The most distinctive feature of this site is a tyrosine on an exposed loop, a broad aromatic ring with a polar hydroxyl group, flanked by helices that carry charge. The target is the core-binding (CB) domain-containing protein from Pseudomonas; the binder is a 75-residue minibinder made mostly of helices.

Target sequence: MDKADRYLKAGTRENTRKSYRAAIEHFEMTWGGYLPTTGDGIVRYLTEYADKHAISTLKQRLAALAQWHITQGFPDPTKTPNVRQMIKGIRVVHPAQVKQAAPL
Starting binder sequence: SDDAEEAIEELIAIAKSSGLTEIVRQLERLLKQYRNGRISEDELREIIEMFPAAFPRRLRRARRRRRRRRRRARR

Predicted complex (target, then binder):
């Protein structure tokens, strides 16, 4: 079990790292966001993609952005009241959004 | 005057002279976003304060020393 657990954990960490790298690349390179960013910067990002991605995808991208800020020594911009309100608003306006088409 | 743009440009100059390559990259992208109107003045100031507190102090000290040197050199 210890040997199998080592390989399973390594695979899981690799998938998480790939997912987080893709999320950071989308924010910075695809959308053109600035890092480190602010709660307002996160709200602008969510506004652009609110009708293009499922809420679960957006939340996964926010988790990646939060981790990036914390590991670099910056404040976490995803923990601001306006970001929380934006997520709530997206759920109200797009209640049926589940695994939507890939972003344009 | 435009204190936020001037502050960021001074940070870039000192970061370059200090060999802080990653900070230069971050600040240059920040300035570009500000000039493109994608970051407000208030947001720019908030982001600038995210960098270590000692960094702004080094910049203020360098500015005071440069002003003193210019005064003496003009004699």
């Amino acid at each position: 079990m210890d040997k199998a657990d080592r390989y399973l954990k390594a695979g899981t960490r690799e998938n998480t790292r790939k997912s987080y790298r893709a999320a950071i690349e989308h924010f910075e390179m695809t959308w053109g966001g600035y890092l480190p960013t602010t709660g307002d910067g996160i709200v602008r990002y969510l506004t652009e993609y609110a009708d293009k991605h499922a809420i679960s995808t957006l939340k996964q991208r926010l988790a990646a952005l939060a981790q990036w800020h914390i590991t670099q020594g910056f404040p976490d911009p995803t923990k601001t009241p306006n970001v929380r309100q934006m997520i709530k608003g997206i759920r109200v306006v797009h209640p049926a959004q589940v695994k939507q088409a890939a972003p344009l | 005057s435009d204190d936020a743009e001037e502050a960021i440009e001074e940070l870039i100059a000192i970061a370059k002279s200090s060999g802080l390559t990653e900070i230069v990259r971050q600040l240059e992208r920040l300035l570009k976003q500000y000039r493109n109107g994608r970051i407000s003045e208030d947001e720019l100031r908030e982001i600038i304060e995210m960098f270590p507190a000692a960094f702004p102090r080094r910049l203020r000290r360098a500015r005071r020393r440069r002003r003193r040197r210019r005064r003496r050199a003009r004699r």

That tyrosine is the target's Y34. In the starting design, the binder's L30, Q33, I39 and I47 pack against it. To one side, binder M50 and F51 cover a greasy patch that includes target P36, F74 and P75. To the other, binder R25 and R29 form salt bridges with target E28, and binder E43 pairs with target R44. Structures and outcomes alike are a computer model's opinion of the interface, not something measured in a laboratory.

Each variant below starts from the current lead, the best design so far.

What happens when the starting design takes two substitutions, L30I in helix 2 and A54V in helix 4?

Result: this variant is predicted to be strongly helpful, and it becomes the current lead. I30 still packs on target Y34, as L30 did. Position 54 changes more: alanine has no steady contact, while V54 packs on target G73 and F74. Valine's larger nonpolar side chain probably suits that patch, though the two substitutions arrive together and the credit can't be divided. Elsewhere, Q26 now packs on P36, and R29 gains a hydrogen bond to the backbone of G32.

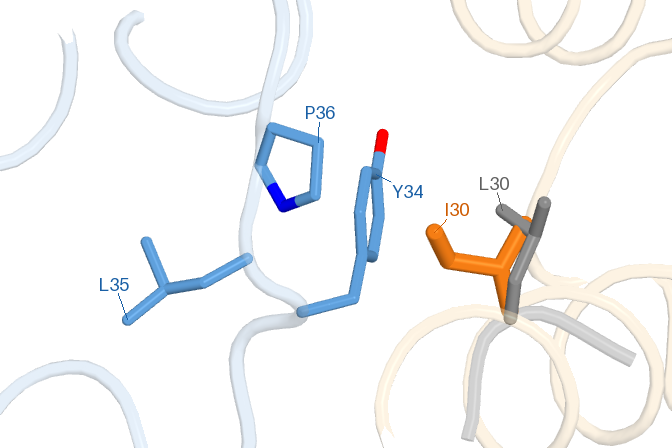
Close-up of L30I, with the old side chain gray, the new one orange, and the target's Y34, L35 and P36 blue. Only one of the repeated predictions is pictured each time, with dashes for its possible hydrogen bonds; the text counts only contacts that most of the models share.

Next come two substitutions in helix 3, E43D and M50N. One shortens an acidic side chain; the other swaps a long nonpolar one for a short polar one. How does the interface respond?

Result: the modelled interaction gets far weaker, and the lead stays. In the lead, E43 hydrogen-bonds to target Y34 and T38, packs on T38 and pairs with R44, despite lying near the like-charged D40. M50 packs on P36, F74 and P75. The variant has no dependable predicted placement, so its new contacts can't be read. A likely reason is that asparagine, small and polar, is a poor match for M50's nonpolar surroundings, but this pair alone can't settle which substitution matters.

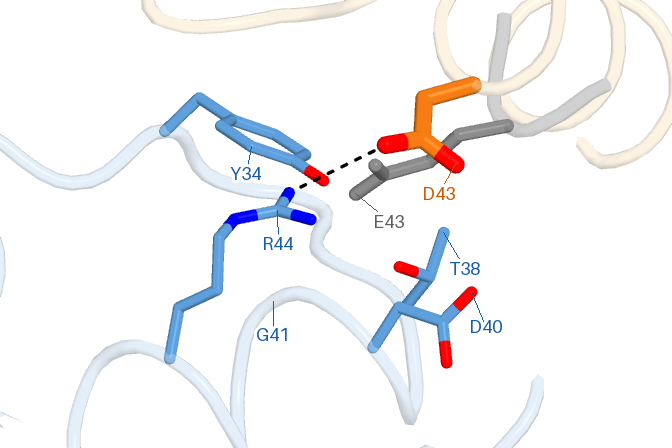
Close-up of E43D, with the target's Y34, T38, D40, G41 and R44.

Suppose M50N is paired instead with Q26L, which puts a nonpolar side chain in helix 2. Is the effect positive or negative?

Result: the predicted effect is strongly negative, and the lead is kept. Q26 packs on target P36 in the lead, and M50 covers P36, F74 and P75. Once again the model commits to no arrangement of the two proteins. M50N is common to both of these failures, which makes it the leading suspect, while Q26L remains untested on its own.

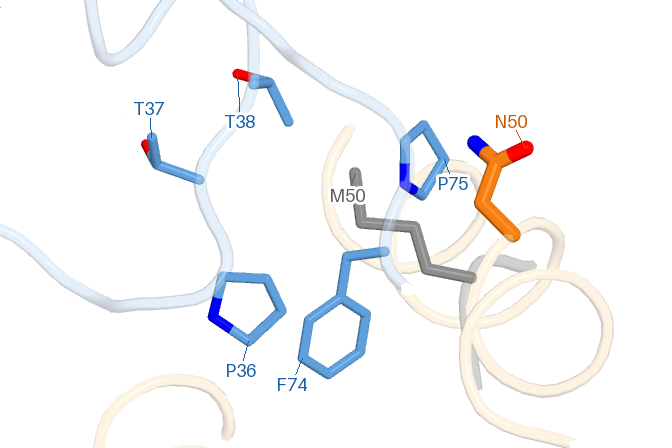
Close-up of M50N laid onto the earlier design's pose, with the target's P36, T37, T38, F74 and P75.

What if M50 is left alone and E43D is combined with E22T in helix 2 and R70P in helix 4?

Result: predicted binding is weaker, by a plain margin rather than a large one, and the lead holds. D43 keeps its hydrogen bonds to target Y34 and T38 and its salt bridge with R44, but no longer packs on T38; aspartate is one carbon shorter, which may be why. Positions 22 and 70 have no steady contact before or after. Other contacts do go: R25's salt bridge with E28, Q26's packing on P36 and R29's hydrogen bond to the backbone of G32. Which substitution causes those losses is unclear.

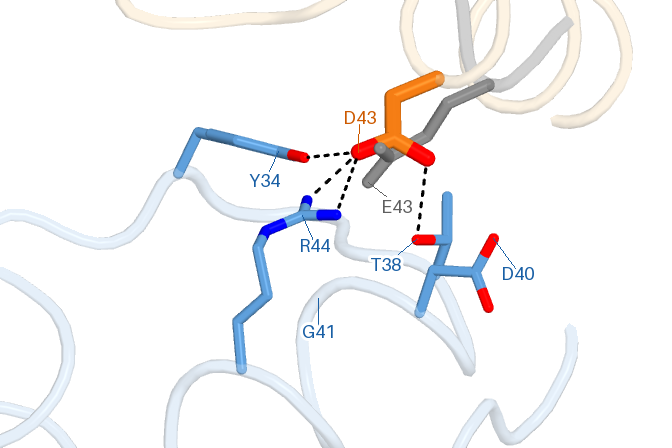
Close-up of E43D, with the target's Y34, T38, D40, G41 and R44.

Consider K16R in helix 1, R38K in a loop and M50N in helix 3. The first two preserve positive charge. Does the trio help?

Result: it is predicted to be strongly harmful, so the lead is unchanged. K16 has no steady contact in the lead and R38 comes only marginally near target R44, whereas M50 is central to the P36, F74 and P75 patch. The variant yields no trustworthy placement. Losing methionine's nonpolar bulk is the likeliest explanation, although R38K has not been tested separately.

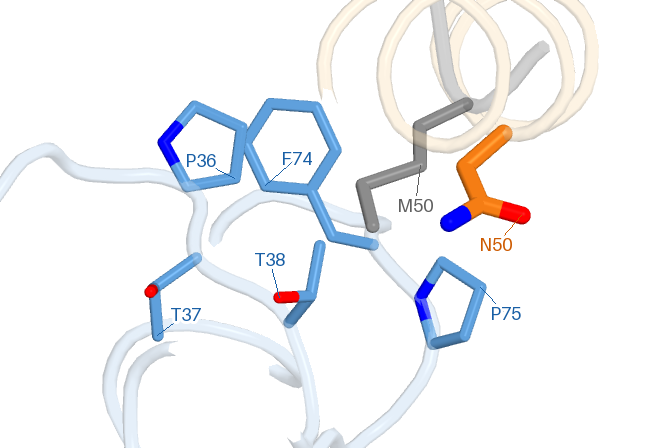
Close-up of M50N, with the target's P36, T37, T38, F74 and P75.

Now charge is reversed at two places, R29E in helix 2 and E43R in helix 3, while R58G removes a side chain in helix 4. What follows?

Result: the modelled interaction gets much weaker, and the lead survives. R29 forms a salt bridge with target E28 and hydrogen bonds to the backbones of G32 and G33; E43 pairs with R44; R58 only grazes Q72. With the substitutions, no reliable pose emerges. Probably the new charges repel, glutamate facing E28 and arginine facing R44, but the three changes can't be separated.

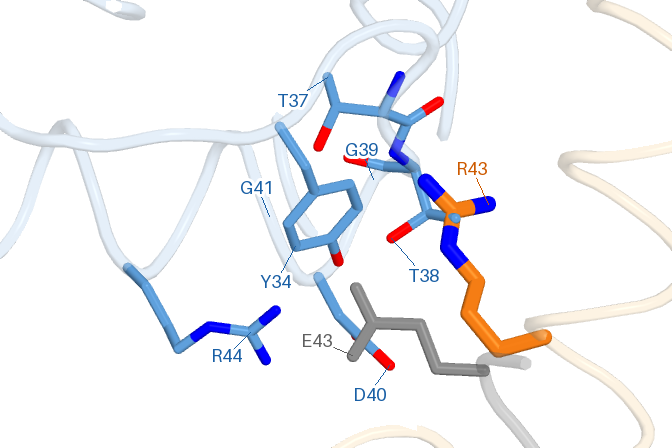
Close-up of E43R laid onto the earlier design's pose, with the target's Y34, T37, T38, G39, D40, G41 and R44.

How does the lead take Q33M in helix 2 together with R65A in helix 4?

Result: the pair is predicted to be harmless, with binding about the same, so the lead is not replaced. M33 packs on target Y34 just as Q33 does, which fits a flexible side chain of similar length lying against an aromatic ring. Position 65 has no steady contact either way. Q26 loses its packing on P36, at no evident cost.

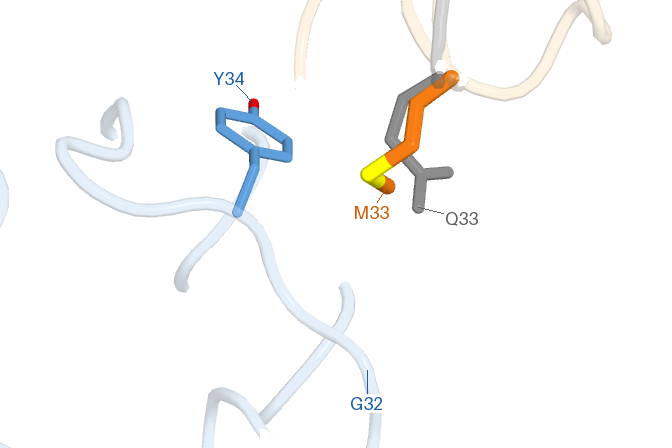
Close-up of Q33M, with the target's G32 and Y34.

Three conservative substitutions come next: D2E in helix 1, R38K in a loop and I48L in helix 3. Do such mild changes matter?

Result: the predicted effect is strongly negative, and the lead remains. None of the three positions makes a steady contact afterward, and beforehand only R38 came near the target, at R44. The losses lie elsewhere: I30 no longer packs on Y34, E43 drops its hydrogen bond to T38, and Q26 leaves P36. E46 also ends up near the like-charged D40. The contacts show the damage without identifying which substitution starts it.

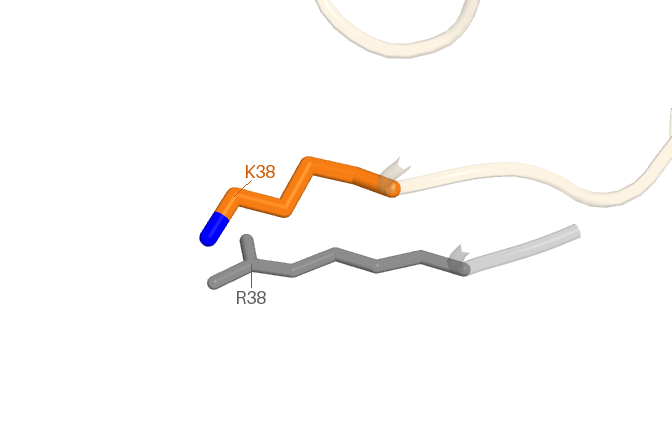
Close-up of R38K, with no target residue near enough to be drawn.

What becomes of the charged side of the interface under R25H in helix 2 and E43L in helix 3?

Result: predicted binding is far weaker, and the lead stands. R25 has a salt bridge with target E28, while E43 has one with R44 and hydrogen bonds to Y34 and T38. The model finds no settled arrangement for the variant. Leucine has no charge to offer R44 and no polar group for Y34 or T38, a plausible reason for the failure, though R25H may contribute.

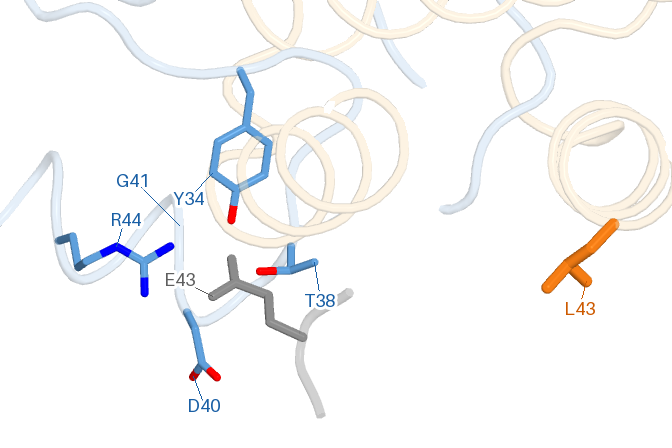
Close-up of E43L laid onto the earlier design's pose, with the target's Y34, T38, D40, G41 and R44.

Try Q26M in helix 2 with F51H in helix 3: one side chain becomes nonpolar, the other becomes more polar but keeps a ring. Where does the balance fall?

Result: the combination is predicted to be strongly harmful, and the lead is retained. M26 does find nonpolar company, moving from target P36 to L35 and W68. But F51, which packs on P36 and F74, gives way to a histidine with no steady contact, and R25 loses its salt bridge with E28. Histidine's greater polarity probably suits the greasy patch poorly, though no variant tests F51H alone.

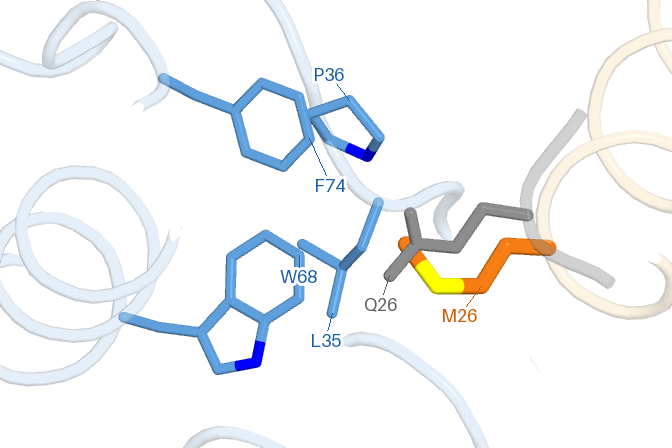
Close-up of Q26M, with the target's L35, P36, W68 and F74.

Can the interface accept three ring-bearing side chains at once, Q26F in helix 2, E43H in helix 3 and V54Y in helix 4?

Result: the modelled interaction gets far weaker, leaving the lead in place. Previously Q26 packs on target P36, E43 pairs with R44, and V54 packs on G73 and F74. The variant gives no pose worth interpreting. Two larger rings may crowd a close-fitting surface, and E43's negative charge is lost as well; which matters most can't be told.

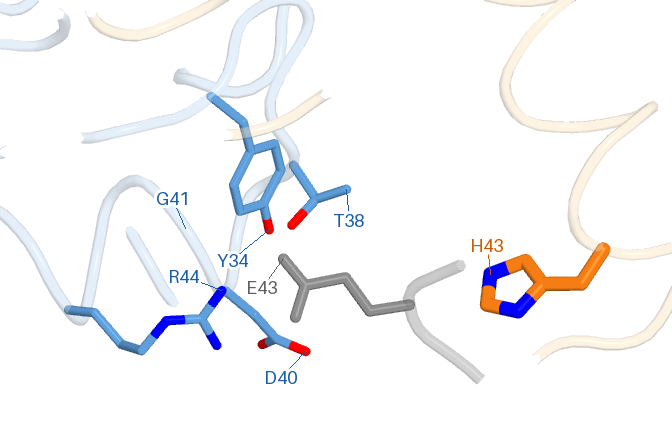
Close-up of E43H laid onto the earlier design's pose, with the target's Y34, T38, D40, G41 and R44.

Q26L returns, now with Q33M, also in helix 2, and R58K in helix 4. What does this trio do?

Result: it is predicted to be helpful, by a plain margin, and becomes the current lead. L26 exchanges target P36 for L35 and W68, a natural setting for a nonpolar side chain. M33 packs on G33 as well as Y34. K58 loses the marginal approach to Q72 that R58 had. Since Q33M made little difference beside R65A, Q26L is a reasonable candidate for the gain, but it isn't isolated.

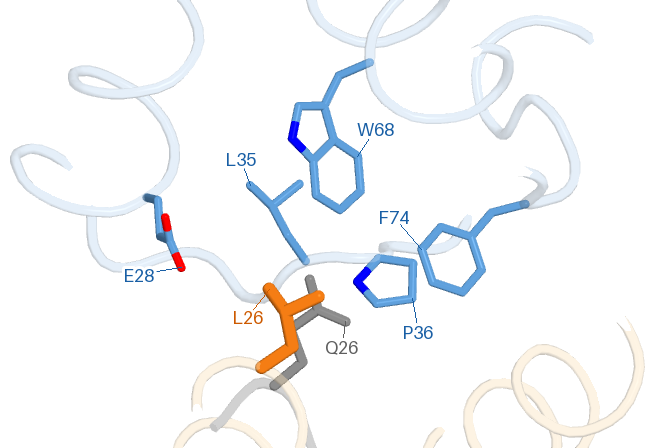
Close-up of Q26L, with the target's E28, L35, P36, W68 and F74.

E43D also returns, this time with E10R and S18N, both in helix 1. Does the new background change its fate?

Result: predicted binding is stronger, again plainly, and this variant takes over as the lead. Just before, E43 hydrogen-bonds to and packs on target Y34 and pairs with R44. D43 keeps the bond to Y34 and the salt bridge, and adds a hydrogen bond to T38 and packing there, despite the nearby like charge of D40. Positions 10 and 18 have no steady contact. Aspartate evidently can serve here, though its share of the gain is unproven.

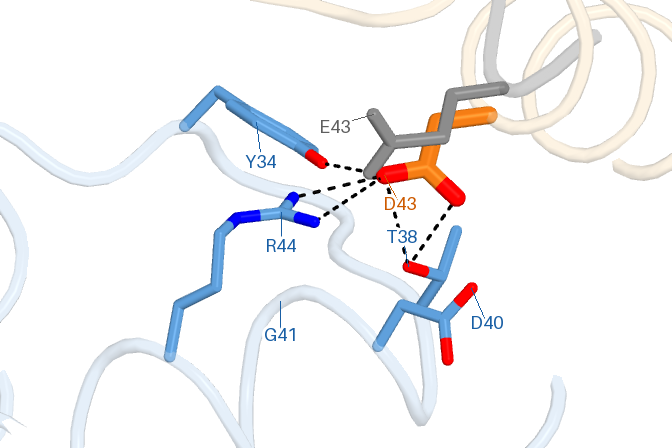
Close-up of E43D, with the target's Y34, T38, D40, G41 and R44.

Does M50N fare differently in this improved lead, accompanied by E22T in helix 2?

Result: the predicted effect is strongly negative, and the lead is unchanged. E22 has no steady contact to lose, while M50 still packs on target P36, F74 and P75. The predicted placement becomes unreliable, as in the earlier variants carrying M50N, consistent with a polar side chain being unwelcome there.

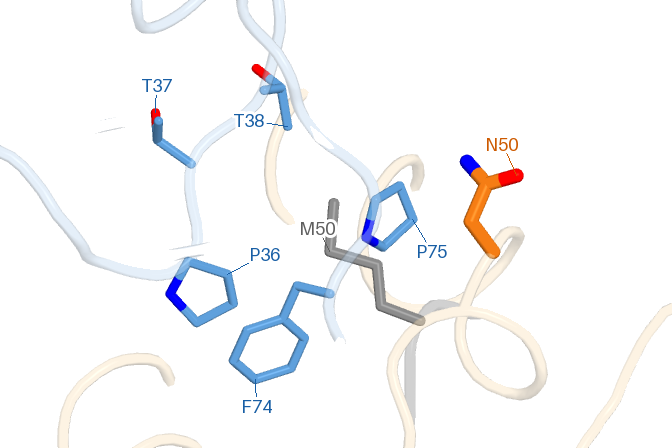
Close-up of M50N, with the target's P36, T37, T38, F74 and P75.

And if M50N is joined by R75Q, at the binder's very end?

Result: this is predicted to be strongly harmful, and the lead holds. R75 makes no steady contact, so attention falls again on M50 and its nonpolar neighbors P36, F74 and P75. No dependable pose remains from which to read the new contacts.

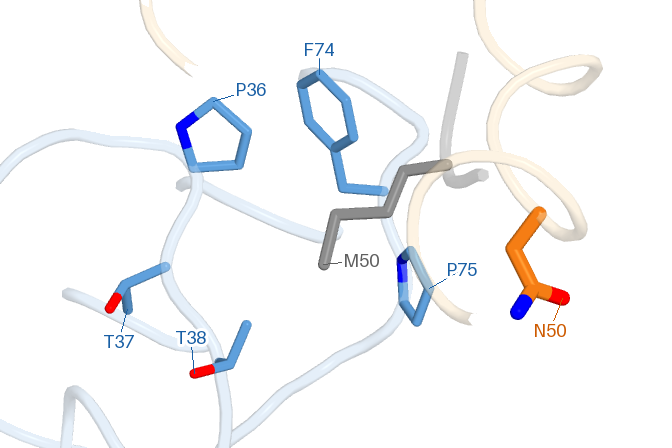
Close-up of M50N, with the target's P36, T37, T38, F74 and P75.

What do two close relatives do, R29K in helix 2 and L59I in helix 4?

Result: the modelled interaction gets plainly stronger, and this variant becomes the current lead. K29 reproduces R29's contacts: the salt bridge with target E28 and the hydrogen bonds to the backbones of E28 and G33. Both side chains are long and positively charged, so that is unsurprising. Position 59 has no steady contact. I30 regains its packing on Y34, but the contacts don't fully explain the improvement.

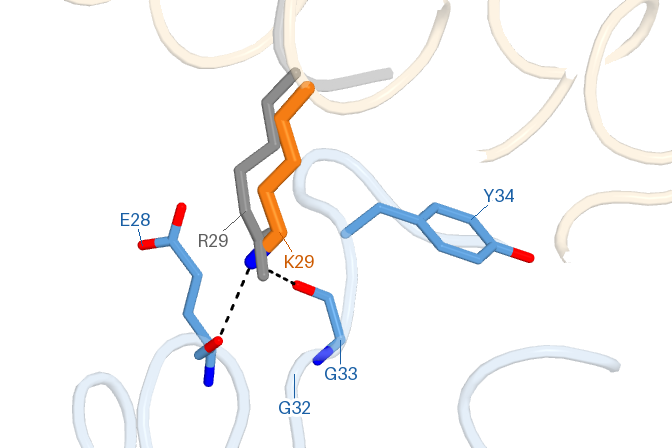
Close-up of R29K, with the target's E28, G32, G33 and Y34.

How does this lead respond to M50N with A53G, in the loop after helix 3?

Result: predicted binding is far weaker, and the lead stays as it is. A53 has no steady contact; M50 has its usual three, P36, F74 and P75. The pose is lost once more. Asparagine's polarity and smaller size remain the likeliest cause, although glycine could also loosen the loop.

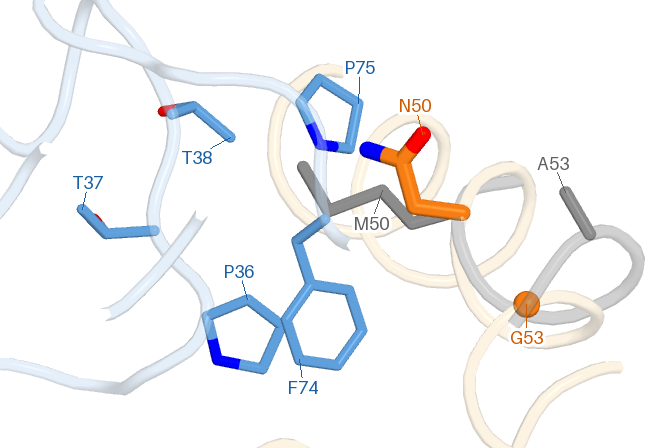
Close-up of M50N and A53G laid onto the earlier design's pose, with the target's P36, T37, T38, F74 and P75.

The overall best is therefore the lead carrying R29K and L59I, predicted to be far better than the starting design. Relative to that start it carries E10R, S18N, Q26L, R29K, L30I, Q33M, E43D, A54V, R58K and L59I.

Final binder sequence: SDDAEEAIERLIAIAKSNGLTEIVRLLEKILKMYRNGRISEDDLREIIEMFPAVFPRKIRRARRRRRRRRRRARR

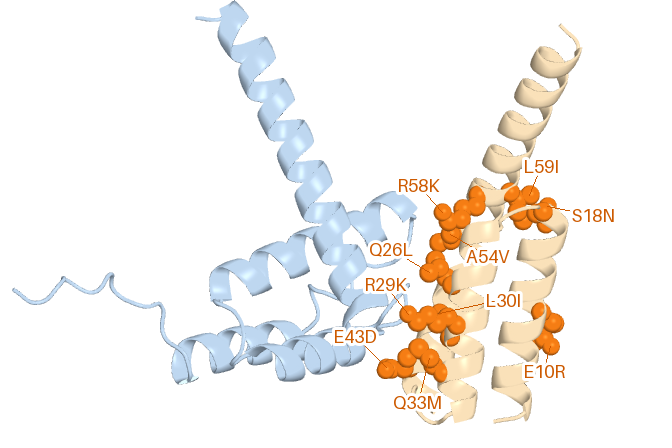
The whole final complex, with the target pale blue, the binder pale orange, and the side chains that differ from the start shown as orange spheres.

What does this target want from a binder? The predictions favor nonpolar side chains around Y34: isoleucine at binder positions 30, 39 and 47, with methionine at 33. Leucine at 26 appears to suit L35 and W68, but methionine and phenylalanine there appear only in failed combinations, so the preference is tentative.

The patch formed by P36, G73, F74 and P75 favors M50, F51 and V54. The clearest warning is M50N: all six variants carrying it are predicted to be far worse, whatever accompanies it, though it is never tried alone. F51H and V54Y each appear in one failed combination, which advises caution rather than proof.

Charge should complement the target. Opposite E28, keep R25 and a long positive side chain at 29, either arginine or lysine. Opposite R44, keep an acid at 43. Aspartate there appears in both weaker and stronger variants, so its company matters; arginine, leucine and histidine appear only in much weaker ones. R38K, present in two failures, is unresolved. Even substitutions far from the target deserve checking, since mild ones can accompany large predicted losses.